The chemical problem at this site was one of mixed charge. The target, a stress-response A/B barrel domain-containing protein from Pseudomonadota, presented a mostly helical surface where arginines lay among acidic side chains, beside a patch of histidine, proline and alanine. An antibody Fv had to accommodate both signs of charge at close range. Every structure and binding outcome here was computed, and none was measured.

Target sequence: MMQHVVMFRRLPHVVADPAREAALVERMRGLDREIDFIRAWRVSANELDRPICWDYLLEATFDDAAAVARYLPHPAHQALIAELKTYFEWVACDYTR

Starting Fv: VH: EVQLQESGAELMKPGASVKISCKATGYIKEYGGIEWIKQRPGHSLEWIGEIYLRSGVAYYNEKVKGKVTFTADASSNTAYMQLSSLTSEDSAVYYCARWEGGKKYWGQGTTLTVSS VL: DIELTQSPATLSVTPGDSVSLSCRASQSISMALHWYQQKSHESPRLLIKYATESISGIPSRFSGSGSGTDFTLSINSVETEDFGVYFCQQSLEIPRTFGGGTKLDIK

The predicted pose of the binder on its target:
């Protein structure tokens, strides 16, 4: 199965806003309810205040690389990305498990 | 099986307030929202808004600003919609709905009748 | 707000006919469009999500097509249980909006 791992951090000029982030994280955590080919989906907040740590982690499982390719342009995902891009940057790693 | 159970039919006087509930049961993921939709007799469906159960964050159709208030009880997976200052225009069936497992589940509808 | 215009308003057909129902958006909504069926005295039922995606438990005679502003729900060989009202709904922007509906009647 293909693992899709994404780390998010606030853009340099963005100050942490607990209410805004709680709303965005809840929307992100619920995305697999609309996209039913996602096999596993988990969003976690960073807990240790270290300079190398990013702010949030997404862990997702898909059947294969084709499923990831189907997910990336999906309208539900793209709508979430459009708001996330205002506040965050991210990096990703996709690997077979 | 996922089910959305709404509170029962209401007969109200103009100017009153009412609170309608929607309880989600079954295989419910912890996160996500409940949408509210209005349907007057002979009319199409009208989206009222959505509340996210855990955060309490709500999104409203601007047309219902000042009329509708959403609240939620995350521990019971229950959403509430309060309508205030009732008029005959508020007489409708009110549905709740939720995405789960790639499907959209709907409550049975709550009929609200506002008459003098 | 994004307006959805459904046509025709009413469509009378004989069981076994194949039909197409139209939904047109006032601006591009990409593929963020959903189709619902509502029978008399019932809650709506989701038939097609995101313009073309099938729903588990919905008969395969229902299919969706389109993107941008023009969308179609197709029913191949209408059955008697298919009569009712069909709504489209966009989910690109808040407020979410519904079309006015197409009533599918028996001829």
């Amino acid at each position: 199965m293909m693992q899709h791992v994404v780390m998010f951090r606030r853009l340099p000029h963005v100050v942490a806003d607990p209410a805004r982030e709680a709303a965005l994280v809840e929307r992100m955590r619920g995305l697999d309810r609309e996209i039913d080919f996602i096999r596993a989906w988990r969003v976690s907040a960073n807990e240790l205040d270290r300079p190398i740590c990013w702010d949030y982690l997404l862990e997702a499982t898909f059947d294969d690389a084709a499923a990831v390719a189907r997910y990336l342009p999906h309208p539900a995902h793209q709508a979430l990305i459009a708001e996330l891009k205002t506040y965050f940057e991210w990096v990703a790693c996709d690997y077979t498990r | 099986e996922v089910q959305l159970q709404e509170s029962g039919a209401e007969l109200m006087k103009p100017g009153a307030s009412v609170k309608i509930s929607c309880k989600a049961t079954g295989y419910i993921k912890e996160y996500g929202g409940i949408e509210w939709i209005k349907q007057r007799p002979g009319h199409s469906l009208e989206w009222i808004g959505e509340i996210y159960l855990r955060s309490g964050v709500a999104y409203y159709n601007e047309k219902v600003k000042g009329k509708v208030t959403f609240t939620a009880d995350a521990s019971s997976n229950t959403a509430y919609m309060q309508l205030s200052s009732l008029t005959s225009e508020d007489s409708a069936v009110y549905y709740c709905a939720r995405w789960e497992g790639g499907k959209k589940y709907w409550g049975q509808g709550t009929t609200l009748t506002v008459s003098s | 707000d994004i307006e959805l215009t459904q046509s025709p308003a009413t469509l009378s057909v004989t069981p076994g006919d194949s039909v197409s129902l139209s939904c047109r958006a006032s601006q591009s909504i990409s593929m963020a469009l959903h189709w619902y069926q509502q029978k008399s005295h019932e809650s709506p039922r989701l038939l097609i999500k995101y313009a073309t995606e099938s729903i588990s438990g919905i008969p395969s005679r229902f299919s969706g097509s389109g993107s941008g502003t023009d969308f179609t729900l197709s029913i191949n060989s209408v059955e008697t249980e298919d009569f009712g009202v069909y709504f489209c709904q966009q989910s690109l922007e808040i407020p979410r909006t519904f079309g006015g509906g197409t009533k599918l009647d028996i001829k």

H: and L: mark the binder's heavy and light chains, each numbered sequentially rather than by an antibody scheme. Unprefixed residues belong to the target. Each step modified the reference, the best design up to that point.

## Step 1: CDR-H1

The swap H:Gly32→Leu replaced a glycine that only grazed Glu26 and Arg33. Predicted binding deteriorated, and the reference stayed. The variant had no reliable pose, so the cause was uncertain, though leucine may have crowded the loop as it then stood.

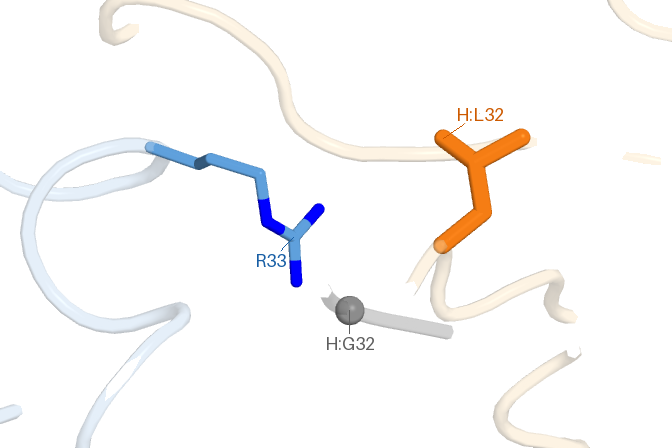
H:Gly32→Leu near Arg33, overlaid on the earlier pose, with the old side chain gray, the new one orange and the target blue. The close-ups each come from a single predicted structure, whose polar contacts are dashed; some don't hold up in repeat predictions, and the text doesn't count them.

## Step 2: CDR-H2 and CDR-H3

In H:Arg54→Tyr + H:Gly102→Arg, the outgoing arginine had a backbone hydrogen bond to Glu26, and the glycine paired backbone to backbone with Arg33. The reference was predicted to remain by far the better binder. No convincing complex emerged. A bulky cation beside Arg33 was a plausible culprit, but the swaps were not separated.

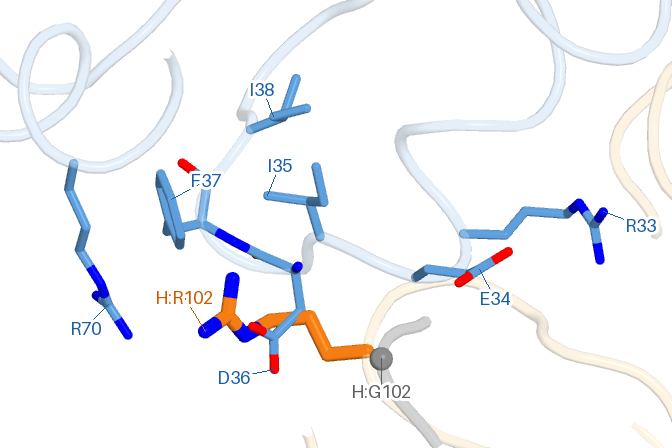
H:Gly102→Arg overlaid on the earlier pose, near Arg33, Glu34 and Asp36.

## Step 3: CDR-H2

H:Arg54→Glu reversed the charge of the residue whose backbone bonded to Glu26. The swap made predicted binding stronger and entered the reference. The glutamate kept that bond and lay against Glu26, while H:Gly32 and H:Leu53 gained backbone hydrogen bonds to it and H:Glu100 formed a salt bridge with Arg33. Since an acid would hardly attract Glu26, the benefit probably came from shedding positive charge near an arginine-rich helix, or from the loops resettling.

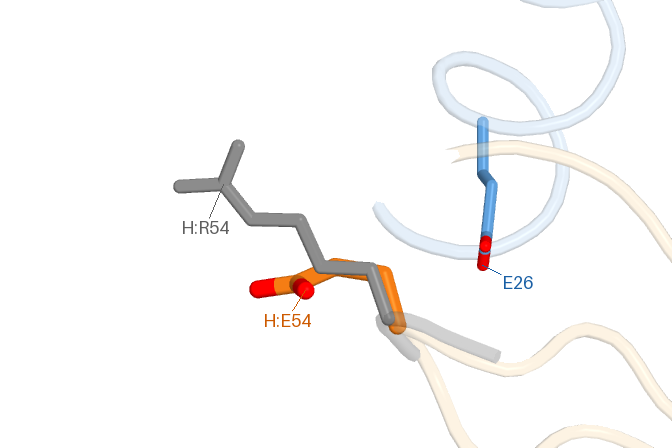
H:Arg54→Glu beside Glu26.

## Step 4: CDR-H2 and CDR-H3

H:Glu54→Arg + H:Lys104→Tyr restored the arginine next to Glu26 and replaced a lysine with no steady target contact. Modelled binding deteriorated sharply, and both swaps were dropped. The pose became unreliable. Undoing the previous gain probably cost something, but the starting design had docked with that arginine, so the tyrosine may have contributed too.

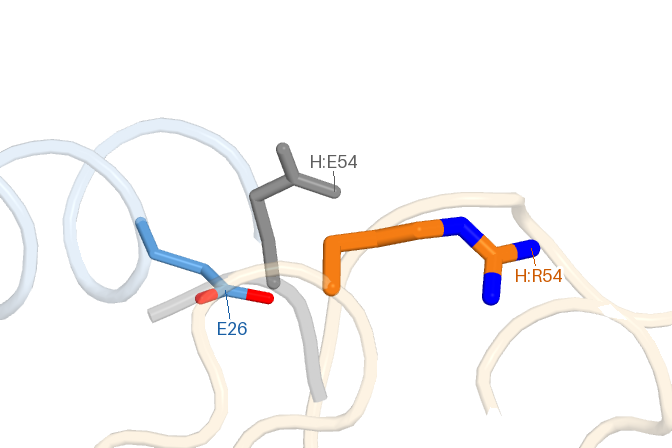
H:Glu54→Arg beside Glu26.

## Step 5: CDR-H2

H:Glu54→Gly + H:Tyr59→Asn removed the side chain lying against Glu26 and shrank a tyrosine that brushed Ala23 and Arg27. The variant was predicted to outperform the reference, and replaced it.

The glycine had no steady contact, and the asparagine only grazed Ala23. H:Lys29 and H:Glu30 gained backbone hydrogen bonds to Arg33 and H:Val57 settled against Ala22, while H:Tyr31 lost its packing against Glu26 and Arg29, and H:Gly32 its bond to Glu26. The loops seemed to have shifted, and a side chain at H:54 appeared dispensable.

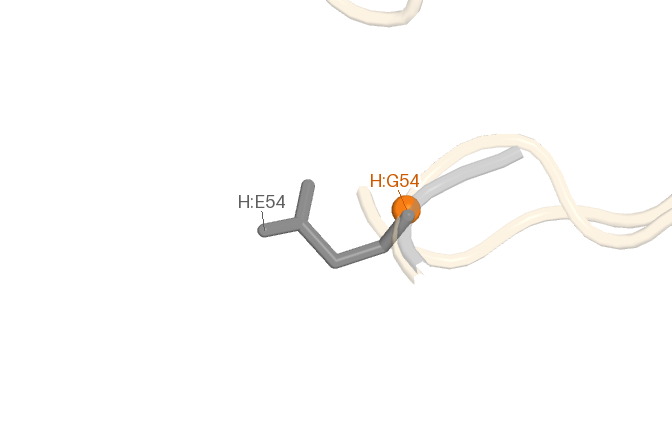
H:Glu54→Gly, with the old binder overlaid on the new pose and no target residue close enough to draw.

## Step 6: CDR-H2 and CDR-L1

H:Tyr52→Phe + H:Gly54→Glu + L:Ala32→Val changed a ring resting against Glu26 and two residues without steady contacts. Together they made computed binding stronger, and all three were carried forward.

The phenylalanine still met Glu26, the glutamate had no steady partner, and the valine just reached Pro75 and Ala79. H:Tyr31 returned to Arg29, but the backbone bonds from H:Lys29 and H:Glu30 to Arg33 disappeared. Better nonpolar fit may have helped, though no single swap could be credited.

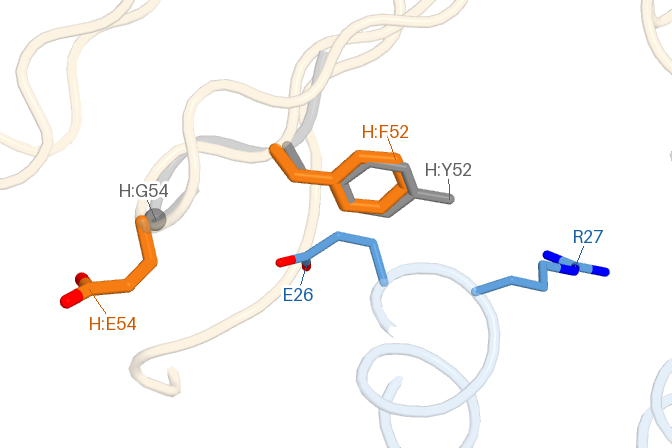
H:Tyr52→Phe + H:Gly54→Glu near Glu26 and Arg27.

## Step 7: CDR-H1 and CDR-H3

In H:Lys29→Tyr + H:Trp99→Ile, the lysine had formed a salt bridge with Asp32 while lying against the like-charged Arg33, and the tryptophan had covered Arg33 and Glu34. Predicted binding deteriorated greatly, leaving the reference unchanged. No dependable pose was found. Losing either the ion pair or the broad indole surface could have accounted for that.

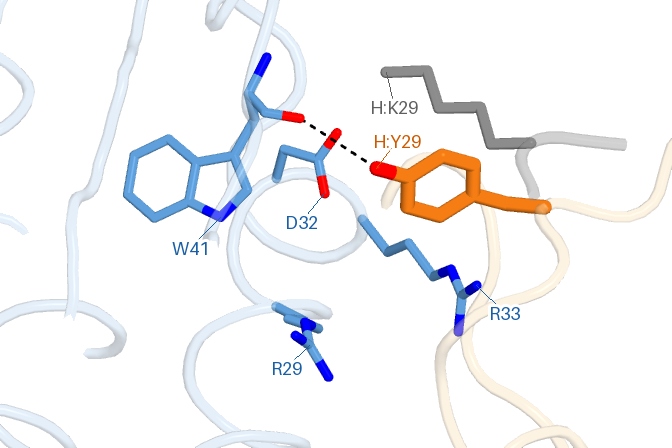
H:Lys29→Tyr among Arg29, Asp32, Arg33 and Trp41.

## Step 8: CDR-H2 and CDR-L3

H:Phe52→Ala + L:Ser91→Asn + L:Leu92→Phe removed the ring against Glu26 and enlarged two residues that skimmed Arg27 and Ala79, respectively. The reference was expected to bind better and was retained.

The alanine still touched Glu26, but H:Ser55 no longer nestled against it. The asparagine made only glancing contact with Arg27 and Glu34, as did the new phenylalanine with Arg27 and Ala79. These probably did not repay the lost aromatic surface.

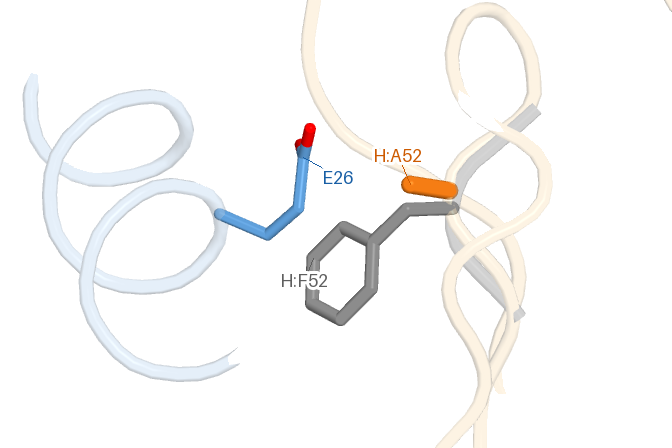
H:Phe52→Ala beside Glu26.

## Step 9: CDR-H3

H:Gly102→Asp put an acid on the residue whose backbone paired with that of Arg33. It made predicted binding much weaker and was discarded. The model gave no trustworthy pose. With arginine also having fared badly here, albeit alongside another swap, the likelier problem was room or backbone geometry rather than the sign of the charge.

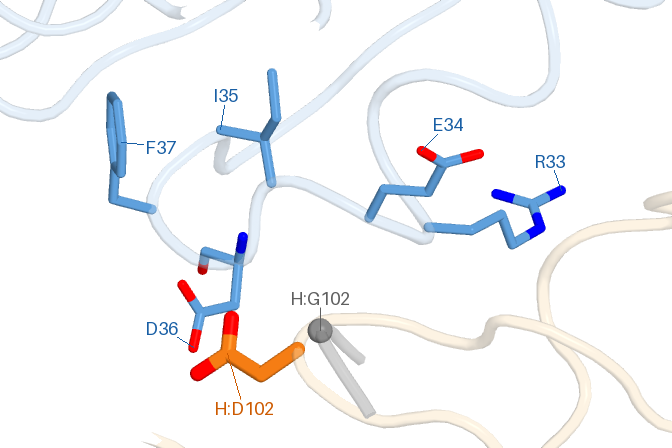
H:Gly102→Asp overlaid on the earlier pose, near Arg33, Glu34 and Asp36.

## Step 10: CDR-H2 and CDR-L3

H:Phe52→Asn + L:Leu92→Asp made polar both the ring against Glu26 and a leucine that grazed Ala79. Computed binding deteriorated steeply, and the reference stood. The variant could not be placed with confidence. As in step 8, losing the ring may have hurt, but both steps also altered L:Leu92.

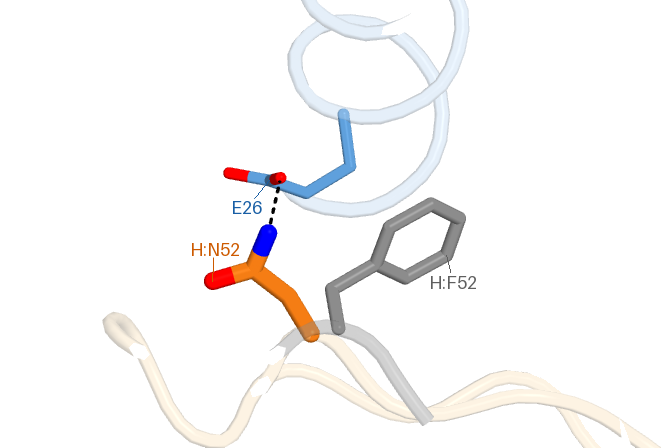
H:Phe52→Asn beside Glu26.

## Step 11: CDR-H1

H:Glu30→Ala + H:Tyr31→Ile replaced an acid that brushed Arg33 and a tyrosine that lay against Arg29 and made a backbone hydrogen bond to Arg33. The variant was predicted to roughly match the reference, which was kept.

The alanine now made a backbone bond to Arg33, and the isoleucine only skimmed that residue. H:Lys29 drew away from Arg33, and H:Ser55 lost its packing against Glu26. Less repulsion may have offset less packing.

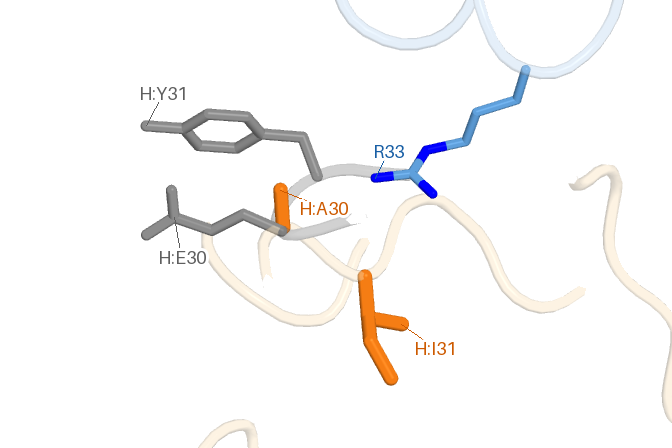
H:Glu30→Ala + H:Tyr31→Ile near Arg33, with the old binder overlaid on the new pose.

## Step 12: CDR-H1

H:Tyr31→Phe + H:Gly32→Leu took the hydroxyl from the tyrosine contacting Arg29 and Arg33, and enlarged a glycine that now had no steady contact. The pair made predicted binding stronger and joined the reference.

The phenylalanine stayed against Arg29 but lost the backbone bond to Arg33, and the leucine had no steady partner. H:Glu30 gained a backbone bond to Arg33 and a salt bridge with Arg42, and H:Gly101 paired with the Arg33 backbone. H:Ser55 lost packing against Glu26, but the like-charge approaches of H:Arg98 to Arg33 and L:Arg96 to Arg27 also vanished. The gain thus looked indirect, and the contrast with step 1 suggested that the leucine's effect depended on its surroundings.

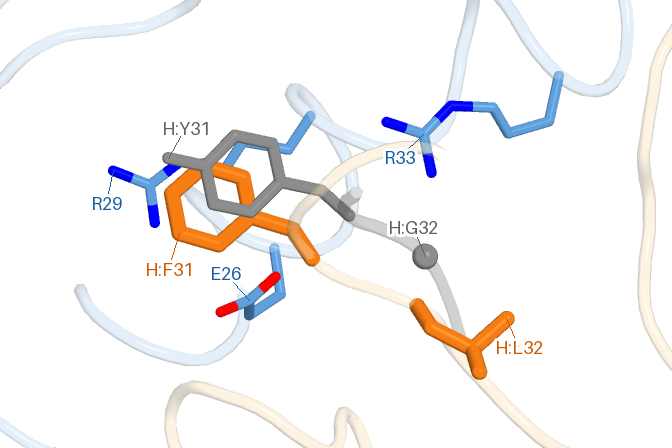
H:Tyr31→Phe + H:Gly32→Leu near Glu26, Arg29 and Arg33.

## Step 13: CDR-H1 and CDR-L3

H:Lys29→Asn + H:Phe31→Tyr + L:Leu92→Phe altered the lysine bridging to Asp32, the ring against Arg29, and a leucine grazing Arg27 and Ala79. Modelled binding deteriorated markedly, and none was kept.

The asparagine hydrogen-bonded to Arg33. The tyrosine contacted Arg29, Arg33 and Arg42 and bonded to the Val43 backbone, while the phenylalanine only brushed Arg27. H:Glu100 bridged to Arg33, but H:Glu30 lost its backbone bond there. The forfeited Asp32 salt bridge may have outweighed all the additions.

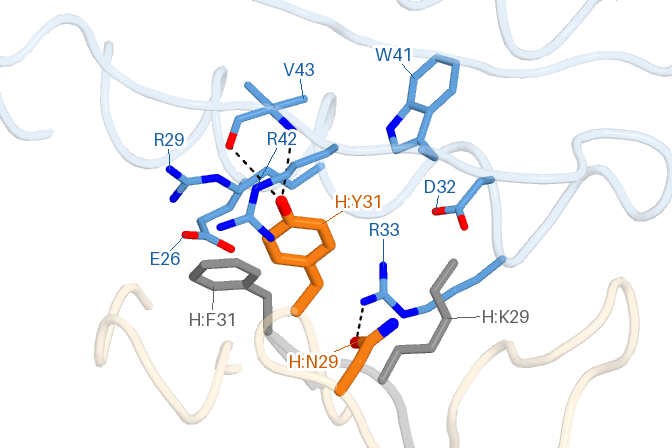
H:Lys29→Asn + H:Phe31→Tyr near Arg29, Asp32, Arg33, Arg42 and Val43.

## Step 14: CDR-L1

L:Met31→Val shortened a side chain resting against Pro75. The reference was predicted to be much the better binder and stayed. Valine still reached Pro75 and H:Glu100 bridged to Arg33, but H:Arg98 again approached Arg33, and L:Arg96 approached Arg27. The short, branched residue may have shifted the Fv toward those repulsions, although the contacts did not fully explain so large a loss.

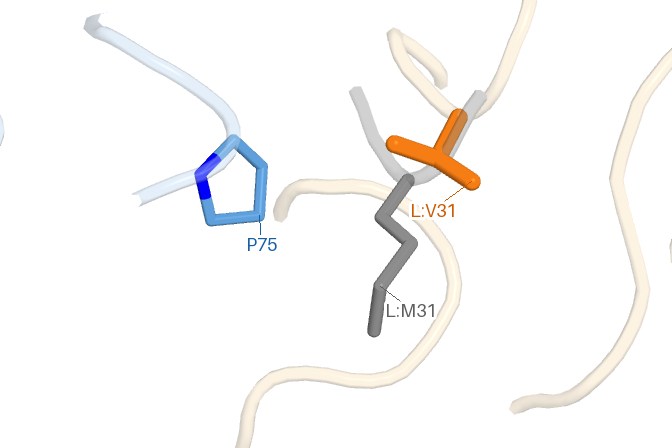
L:Met31→Val beside Pro75.

## Step 15: CDR-H1 and CDR-H3

H:Phe31→Tyr + H:Trp99→Phe added a hydroxyl to the ring against Arg29 and shrank the one covering Arg33 and Glu34. The pair made predicted binding far weaker and was rejected. No credible pose remained. As in step 7, losing the indole was suspect, but tyrosine next to H:Leu32 had also featured in the decline at step 13.

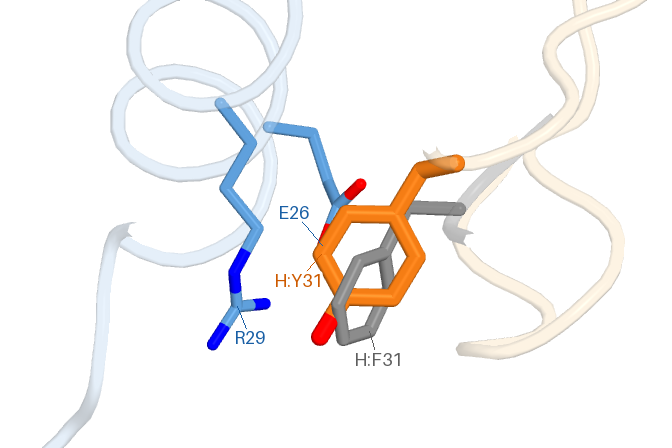
H:Phe31→Tyr near Glu26 and Arg29.

## The resulting design

The best design came from step 12 and carried H:Tyr31→Phe + H:Gly32→Leu + H:Tyr52→Phe + H:Arg54→Glu + H:Tyr59→Asn + L:Ala32→Val. It was predicted to bind far better than the start, with a confidently modelled interface.

Final Fv: VH: EVQLQESGAELMKPGASVKISCKATGYIKEFLGIEWIKQRPGHSLEWIGEIFLESGVANYNEKVKGKVTFTADASSNTAYMQLSSLTSEDSAVYYCARWEGGKKYWGQGTTLTVSS VL: DIELTQSPATLSVTPGDSVSLSCRASQSISMVLHWYQQKSHESPRLLIKYATESISGIPSRFSGSGSGTDFTLSINSVETEDFGVYFCQQSLEIPRTFGGGTKLDIK

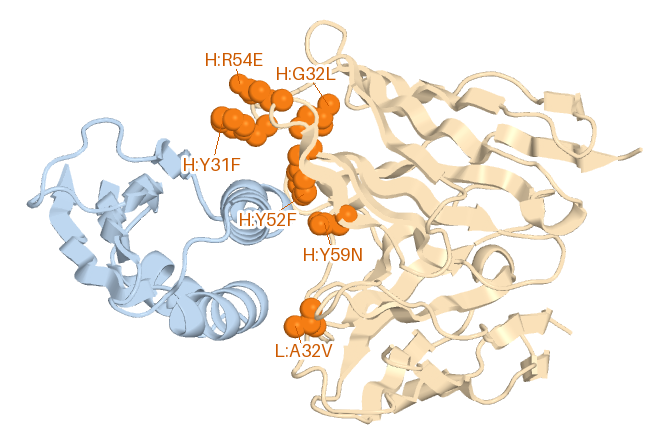
The final complex, with the target pale blue, the binder pale orange and side chains differing from the start as orange spheres.

## What this target wanted

The predictions favored an interface centered on Arg33, with tryptophan at H:99 covering it and Glu34, and glycines at H:101 and H:102 pairing with its backbone. Alongside, lysine at H:29 met Asp32, glutamate at H:30 met Arg42, and phenylalanine at H:31 lay against Arg29, though the last two positions had seemed more forgiving in an earlier design. Glu26 suited an aromatic ring at H:52, with a hydrogen bond from H:Ser55 and nonpolar contact from H:Val57.

On the light chain, the models favored the long, flexible methionine at L:31 against Pro75. L:Tyr50 covered His74, Pro75 and Ala76, L:Lys49 and L:Tyr50 bonded to Glu34, and L:Glu53 bonded to His74, but these three were never varied.

The predictions argued against a side chain at H:102, arginine at H:54, valine at L:31, and binder arginines drifting toward Arg27 or Arg33. Replacing H:Lys29, H:Phe52 or H:Trp99 also looked costly, although that evidence came entirely from combined swaps.